Side-chain preferences of a minibinder against a DUF3024 domain

A tryptophan carried on a loop was the most distinctive residue of the site, offering a broad aromatic face to a binder. It belonged to the target, a DUF3024 domain-containing protein from a Deltaproteobacteria bacterium, whose site also took in several strands and a cluster of basic residues. The binder was a helical protein of 82 residues. Every structure and binding outcome described here was predicted by computation, and none was measured.

Target sequence: MAAGREGDELMADFTEAYVRRALEPRLRGHGTIEVQQSGPSGFTIIHHYTSEWNGRPVSLPIARLRPNGNMLRLYWKRANGRWAPYQSNGHGQFVDSLDSCLKEIDADRWRCFWG

Starting binder sequence: DEIRELVKYILKDPEAKEIAKEMLEDKDDPEVQEQGLRQLLGYLKGNAGYDEEQRKKLRELVKDLTPSEKDEFIEMLKEALQ

In silico complex, binder last:
């Protein structure tokens, strides 16, 4: 059964710290990462940065992870703003551990997450 | 005339054109426009098919655009892709 409110906040804090440790090195100081709860046991990764286009602060959702069994299904945001399932090597849905999802996000082989 | 040069980079690259078409599907949402521009410009600046001098030039072009030049860029792109 899910933990109480305080337990949920603690798990979210650990998750955010873990995700930030995995992804912020690639940013080289260009902004920060936030993790927002997205439904039960899912979350969205948000990049806070200064827009190169207009010089203003922006908060852009770059990836979404949803529970799929004991694993996570990875989504990316298309140029039209819609969420799409991430497909490693063009074959089926990417459903894997948090670590594997973060490695895919960090590597960004298809320029899905960071542009 | 920097706007025309940026549009030329996009039009000669089929993948960049595809990203641009998706970006223009919902031009009224600022978050969508930022997402689309980030992917489009990131692709152009990071594309291994361009040499380092070309990528540096692209970064400089984007950095120096005024707000009205950015609006003109969007309008030129719409016209070129219809």
């Amino acid at each position: 059964m899910a933990a109480g409110r305080e337990g949920d906040e603690l798990m979210a804090d650990f998750t955010e710290a873990y995700v930030r440790r995995a992804l912020e090195p690639r940013l080289r100081g260009h902004g920060t990462i936030e993790v927002q709860q997205s439904g039960p046991s899912g979350f969205t990764i948000i990049h806070h940065y200064t827009s190169e286009w207009n010089g203003r602060p922006v908060s852009l959702p770059i990836a979404r992870l949803r529970p799929n069994g004991n694993m996570l299904r990875l989504y990316w945001k298309r140029a039209n703003g819609r969420w799409a399932p991430y497909q490693s090597n063009g074959h089926g849905q990417f459903v894997d551990s948090l670590d594997s999802c973060l490695k895919e996000i960090d590597a960004d082989r298809w320029r899905c997450f960071w542009g | 005339d920097e706007i025309r040069e940026l549009v030329k980079y996009i039009l000669k690259d089929p993948e960049a054109k595809e990203i641009a078409k998706e970006m223009l599907e919902d031009k009224d949402d600022p978050e969508v426009q930022e997402q689309g521009l980030r992917q489009l410009l990131g692709y152009l600046k990071g594309n291994a098919g361009y040499d380092e001098e070309q990528r540096k030039k692209l970064r400089e072009l984007v950095k120096d655009l005024t707000p009205s030049e950015k609006d003109e860029f969007i309008e030129m792109l719409k016209e070129a892709l219809q």

In the starting model, Leu37, Leu41, Leu65, Lys70 and Phe73 of the binder gathered around that tryptophan, Trp53. Helix 3 supplied most of the interface, while helix 2 met target residues Arg78 to Asn80. Each variant was made from the best design so far, called the baseline, and compared with it.

With glutamate in place of Arg38 and alanine in place of Val62, the binder was predicted to bind worse. Arg38, on helix 3, had hydrogen-bonded to the target's His47 and Trp114 backbone and lain against Tyr49 and Trp114. Val62, on helix 4, had touched target Glu52. The variant could not be placed reliably, and either the charge reversal or the lost packing may have been responsible.

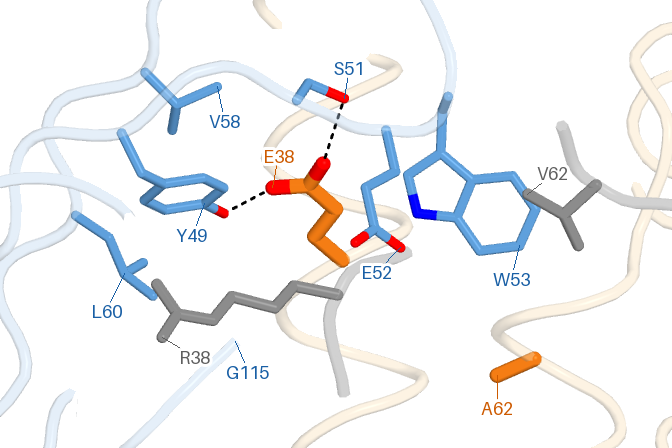
Glutamate in place of Arg38 and alanine in place of Val62, with old side chains in gray, new ones in orange and target residues, including Tyr49, Glu52 and Trp53, in blue. In every panel, a dashed line is a polar contact in that particular model; the text goes by what most predictions agree on, which may be fewer bonds.

Alanine in place of Glu31, together with tyrosine in place of Phe73, was strongly disfavored by the calculation. Alanine could not keep the salt bridge from helix 3 to target Lys77, and tyrosine added a hydroxyl to a helix 5 ring that had rested on target Trp53. No dependable complex emerged to show which mattered more.

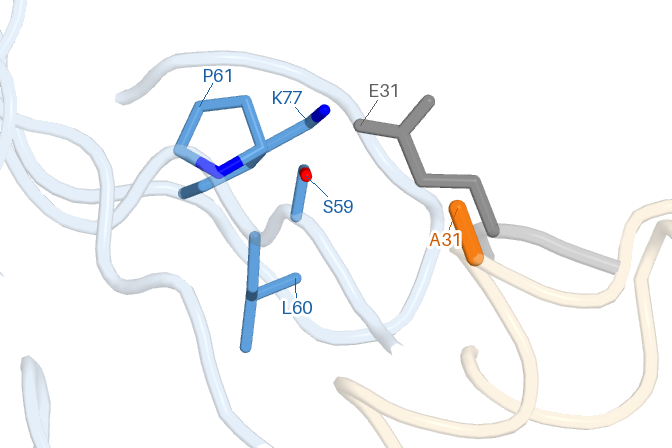
Alanine in place of Glu31, near target Leu60 and Lys77.

A variant with glutamine in place of Lys8 and arginine in place of Gln35 was predicted to bind better and became the baseline. Position 8, on helix 1, had no stable contact with the target in either form, which pointed to position 35 on helix 3. Arginine retained the packing against target Leu60 and Lys77, reached Ala79, and hydrogen-bonded to the backbone of Pro61 instead of Lys77. Its longer reach apparently outweighed the nearby positive charge of Lys77. Binder Glu31 also gained contact with target Leu60, and binder Arg38 a hydrogen bond to the target's Phe113 backbone.

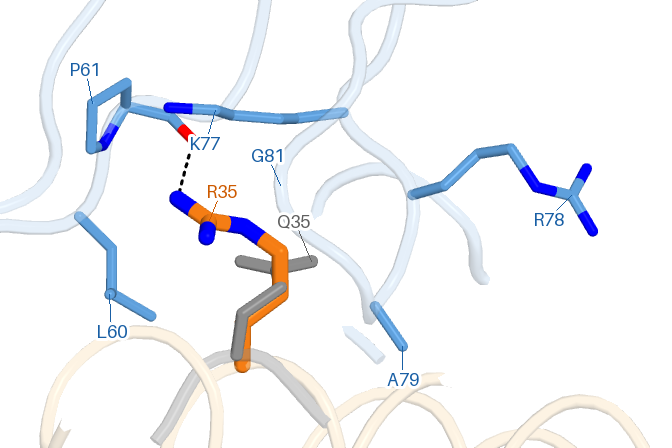
Arginine in place of Gln35, with target Leu60, Pro61, Lys77 and Ala79.

Glutamine in place of Gly42 and tryptophan in place of Lys70 were together predicted to be severely damaging. Gly42, on helix 3, had grazed target Arg111 and Gly115, while Lys70, on helix 5, had lain against target Trp53 and hydrogen-bonded to the Glu52 backbone. Both mutations added bulk, so crowding was plausible, although the binder's position was too uncertain to confirm it.

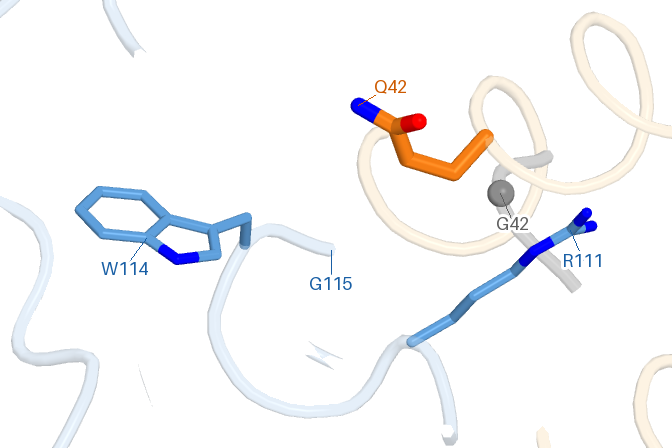
Glutamine in place of Gly42, beside target Arg111, Trp114 and Gly115.

The pairing of phenylalanine in place of Glu34 with glutamate in place of Asn47, both on helix 3, was far inferior by the score. Glu34 had hydrogen-bonded to target Tyr49 and Ser51, which a phenyl ring cannot do. Asn47 had bonded to the target's Trp110 backbone, and glutamate lacks its amide donor. The new contacts could not be established.

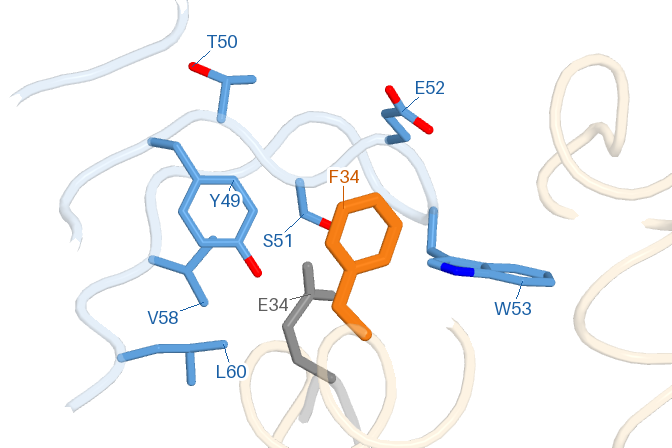
Phenylalanine in place of Glu34, overlaid on the baseline pose near target Tyr49, Ser51 and Val58.

With aspartate in place of Glu22 as its only mutation, the binder was predicted to bind more weakly. The shorter acid on helix 2 kept the salt bridge to target Arg78 and the contacts with Ala79 and Asn80, but no longer packed against Arg78. This suggested that length mattered even when charge was preserved.

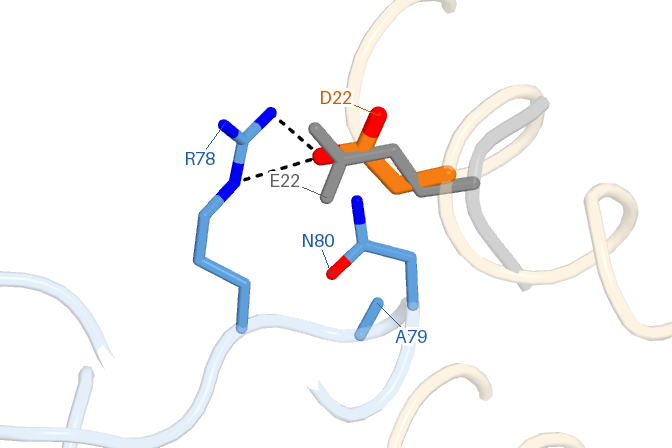
Aspartate in place of Glu22, with target Arg78, Ala79 and Asn80.

Arginine in place of Glu22, combined with isoleucine in place of Glu34, gave a variant predicted to bind much worse. The first put a positive charge where an acid had paired with target Arg78, and the second removed the hydrogen-bond partner of target Tyr49 and Ser51. Either could have explained why the model found no convincing arrangement.

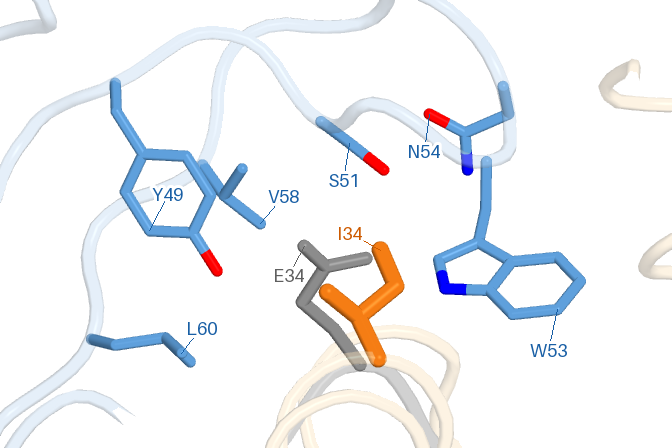
Isoleucine in place of Glu34, overlaid on the baseline pose beside target Tyr49, Ser51 and Trp53.

On helix 3, phenylalanine in place of Glu34, aspartate in place of Arg35, serine in place of Arg38 and glutamine in place of Gly46 were jointly disfavored by a wide margin in the calculation. Gly46 had only brushed target Arg111, but the other three had engaged the target from His47, Tyr49 and Ser51 across to Lys77 and Trp114. Removing so much of that network probably accounted for the lack of a well-defined complex.

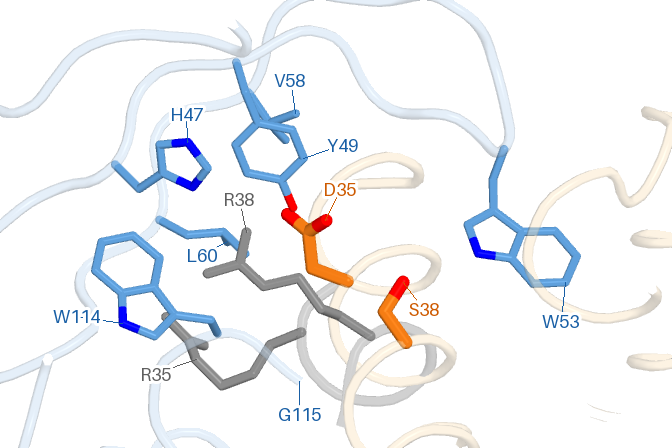
Serine in place of Arg38 and aspartate in place of Arg35, overlaid on the baseline pose with target His47, Tyr49, Leu60 and Trp114.

A variant carrying phenylalanine in place of Glu22 and leucine in place of Arg38 was predicted to bind far more weakly. These hydrophobic side chains could reproduce neither the salt bridge to target Arg78 nor the hydrogen bonds to target His47 and the Phe113 and Trp114 backbone. Nonpolar bulk seemed a poor substitute, though the variant's placement remained unresolved.

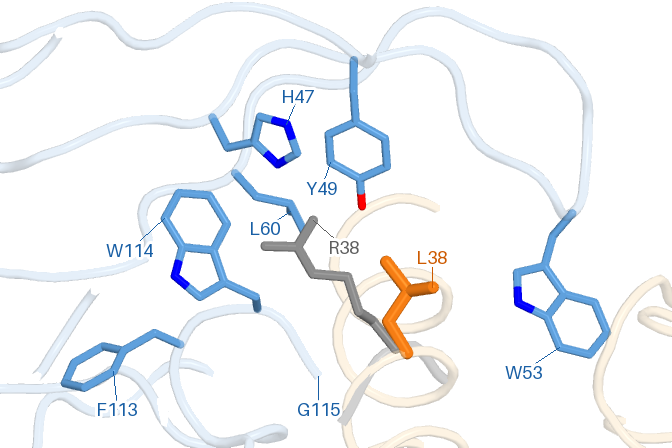
Leucine in place of Arg38, overlaid on the baseline pose near target His47, Tyr49, Phe113 and Trp114.

Histidine in place of Ile19, aspartate in place of Glu25, glutamine in place of Glu34 and lysine in place of Arg38 made a variant greatly inferior by the score. On helix 2, Ile19 had skimmed target Ala79 and Glu25 had leaned on Asn80. Three of the mutations were conservative, yet no trustworthy complex resulted. Lysine lacks arginine's branched array of hydrogen-bond donors and glutamine lacks glutamate's charge, so even close substitutes may have fitted poorly.

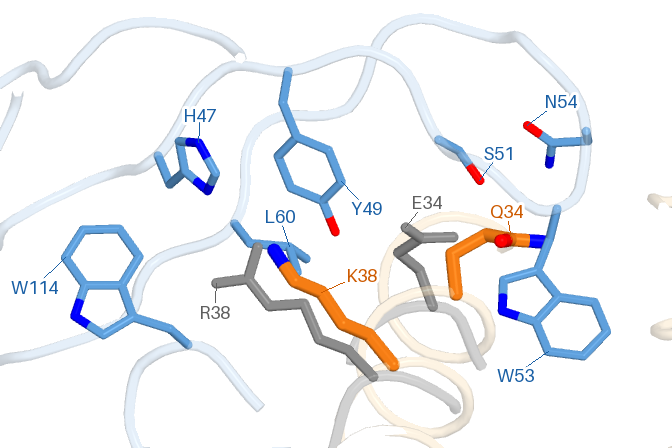
Lysine in place of Arg38 and glutamine in place of Glu34, overlaid on the baseline pose with target His47, Tyr49, Ser51 and Trp114.

The combination of glutamine in place of Gly42, aspartate in place of Tyr43, glutamate in place of Gly46 and aspartate in place of Asn47 was predicted to be highly damaging. The first three positions had lightly touched target Arg111, and Asn47 had bonded to the Trp110 backbone. Acids might have complemented that arginine, but the binder found no settled position, perhaps because the new side chains crowded the spaces left by glycine.

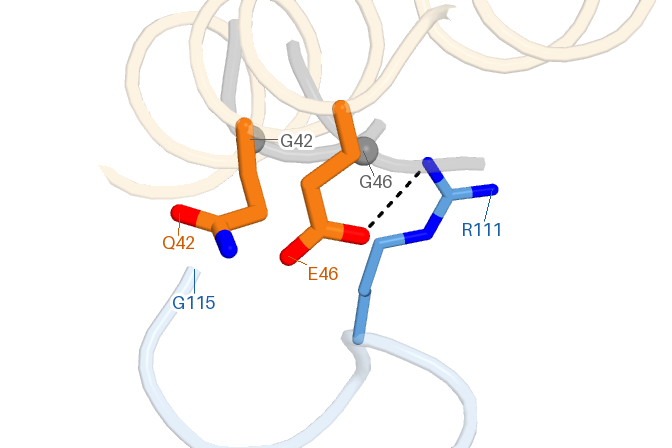
Glutamine in place of Gly42 and glutamate in place of Gly46, near target Arg111 and Gly115.

Histidine in place of Asn47 was favored by the calculation and was carried forward. The binder's hydrogen bond moved from the backbone of target Trp110 to that of Arg109, and the new ring lay against Trp110. Histidine probably suited this loop because it offered both a polar group and a flat packing surface. Elsewhere, binder Glu18 gained a salt bridge to target Arg78.

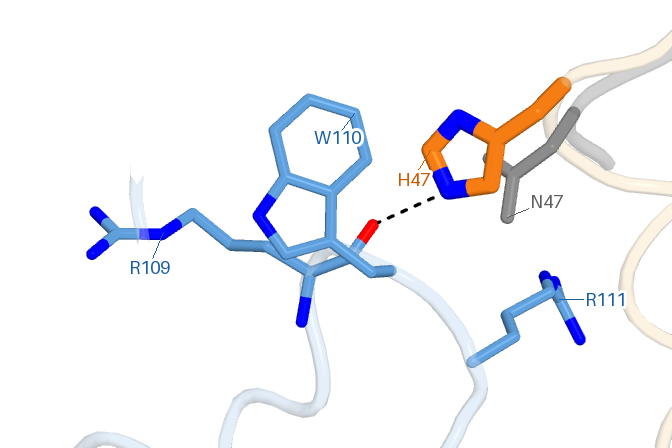
Histidine in place of Asn47, with target Arg109, Trp110 and Arg111.

With phenylalanine in place of Met23, glutamine in place of Glu25, threonine in place of Gln39 and glutamine in place of Gly42, the binder was predicted to bind far worse. Met23 and Gly42 had made only marginal contact, whereas Glu25 had hydrogen-bonded to target Asn80, and Gln39 to the target backbone at Lys77, Ala79 and Cys112. Threonine was probably too short to bridge those segments from helix 3, but no reliable structure was obtained and no single cause was isolated.

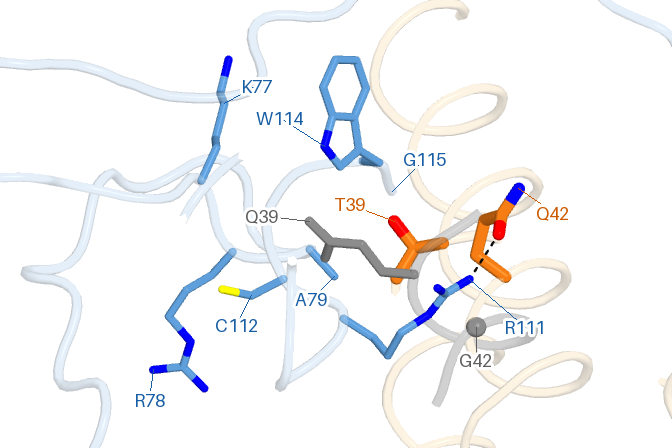
Threonine in place of Gln39 and glutamine in place of Gly42, with target Lys77, Ala79, Arg111 and Cys112.

Asparagine in place of Val32 was predicted to be tolerated, with essentially no change, and the baseline stood. Valine on helix 3 had scarcely reached target Ala79, while asparagine packed against Ala79 and Asn80 and hydrogen-bonded to the Asn80 backbone. That gain may have been offset at target Trp53, which acquired a contact with binder Phe73 but lost those with Gln33, Asp71 and Ile74.

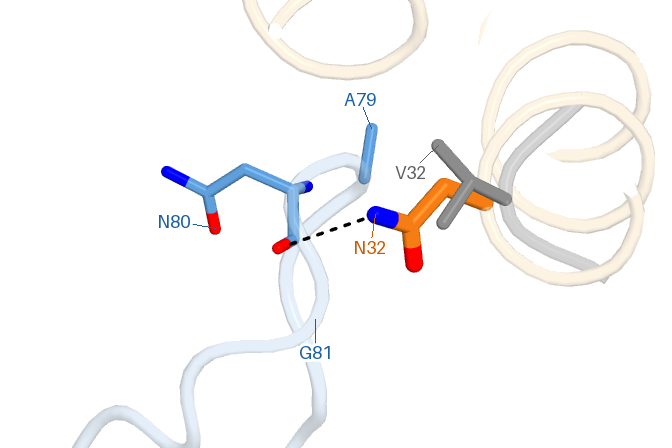
Asparagine in place of Val32, beside target Ala79, Asn80 and Gly81.

A variant combining arginine in place of Glu15, asparagine in place of Val32, alanine in place of Gly46 and glycine in place of Pro67 was predicted to bind more tightly, and all four mutations entered the baseline. Arg15, on helix 2, hydrogen-bonded to the target's Trp110 backbone, where glutamate had made no lasting contact. Ala46 set its methyl group against target Arg111, and Asn32 repeated its earlier contacts. Position 67, on helix 5, stayed peripheral, and binder Gln39 lost its bond to target Ala79. Since Asn32 alone had been neutral, the benefit probably involved the other mutations, although their shares were unknown.

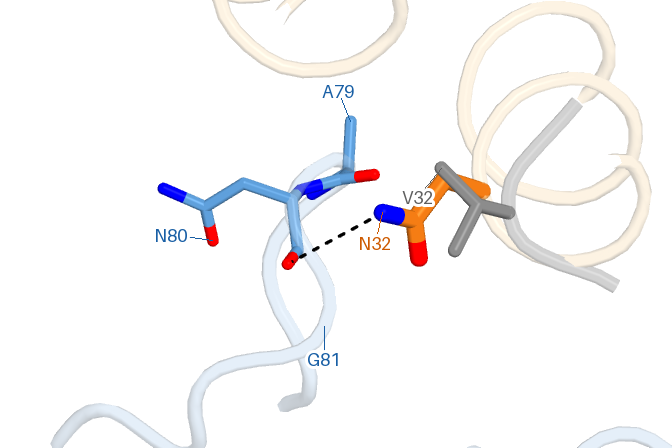
Asparagine in place of Val32 in this variant, with target Ala79, Asn80 and Gly81.

Aspartate in place of Asn32 was about equal by the score and was not retained. It kept the packing against target Ala79 and Asn80 but lost the backbone hydrogen bond, while binder Arg38 gained contact with target Leu60. That hydrogen bond therefore appeared to contribute little.

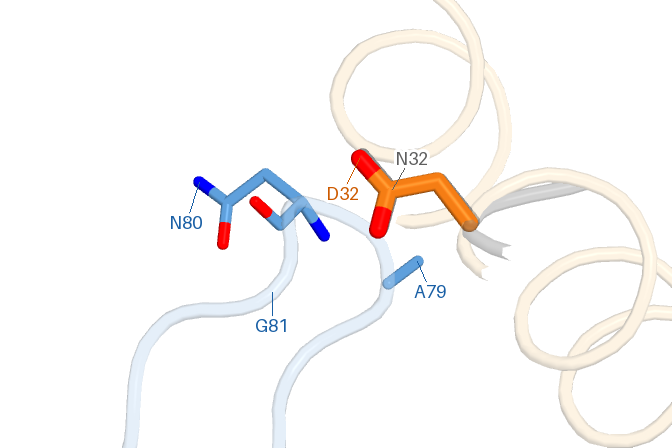
Aspartate in place of Asn32, near target Ala79, Asn80 and Gly81.

The best design thus carried Gln8, Arg15, Asn32, Arg35, Ala46, His47 and Gly67. It was predicted to bind far better than the starting binder, and its interface was modelled with confidence.

Final binder sequence: DEIRELVQYILKDPRAKEIAKEMLEDKDDPENQERGLRQLLGYLKAHAGYDEEQRKKLRELVKDLTGSEKDEFIEMLKEALQ

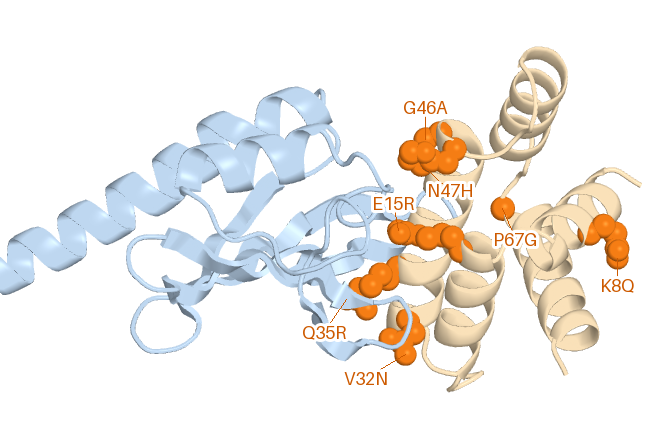
The whole final complex, with the target in pale blue, the binder in pale orange and side chains that differ from the start as orange spheres.

Overall, the predictions favored a polar center on binder helix 3, with glutamate at 34 for target Tyr49 and Ser51, arginine at 38 for target His47 and Trp114, and glutamine at 39 for the target backbone. These requirements were inferred from contacts and from combined mutations. Single mutations gave firmer support to glutamate over aspartate at 22, facing target Arg78, and to histidine over asparagine at 47, against target Trp110. Arginines at 15 and 35 and alanine at 46 belonged to improved variants, while position 32 accepted valine, asparagine or aspartate. Target Trp53 was held by binder Gln33, Leu37, Lys70, Asp71 and Ile74, mostly through packing. The calculations argued against replacing Glu22, Glu34 or Arg38, even conservatively, and against glutamine at the closely approaching Gly42, since every variant containing such a mutation was disfavored.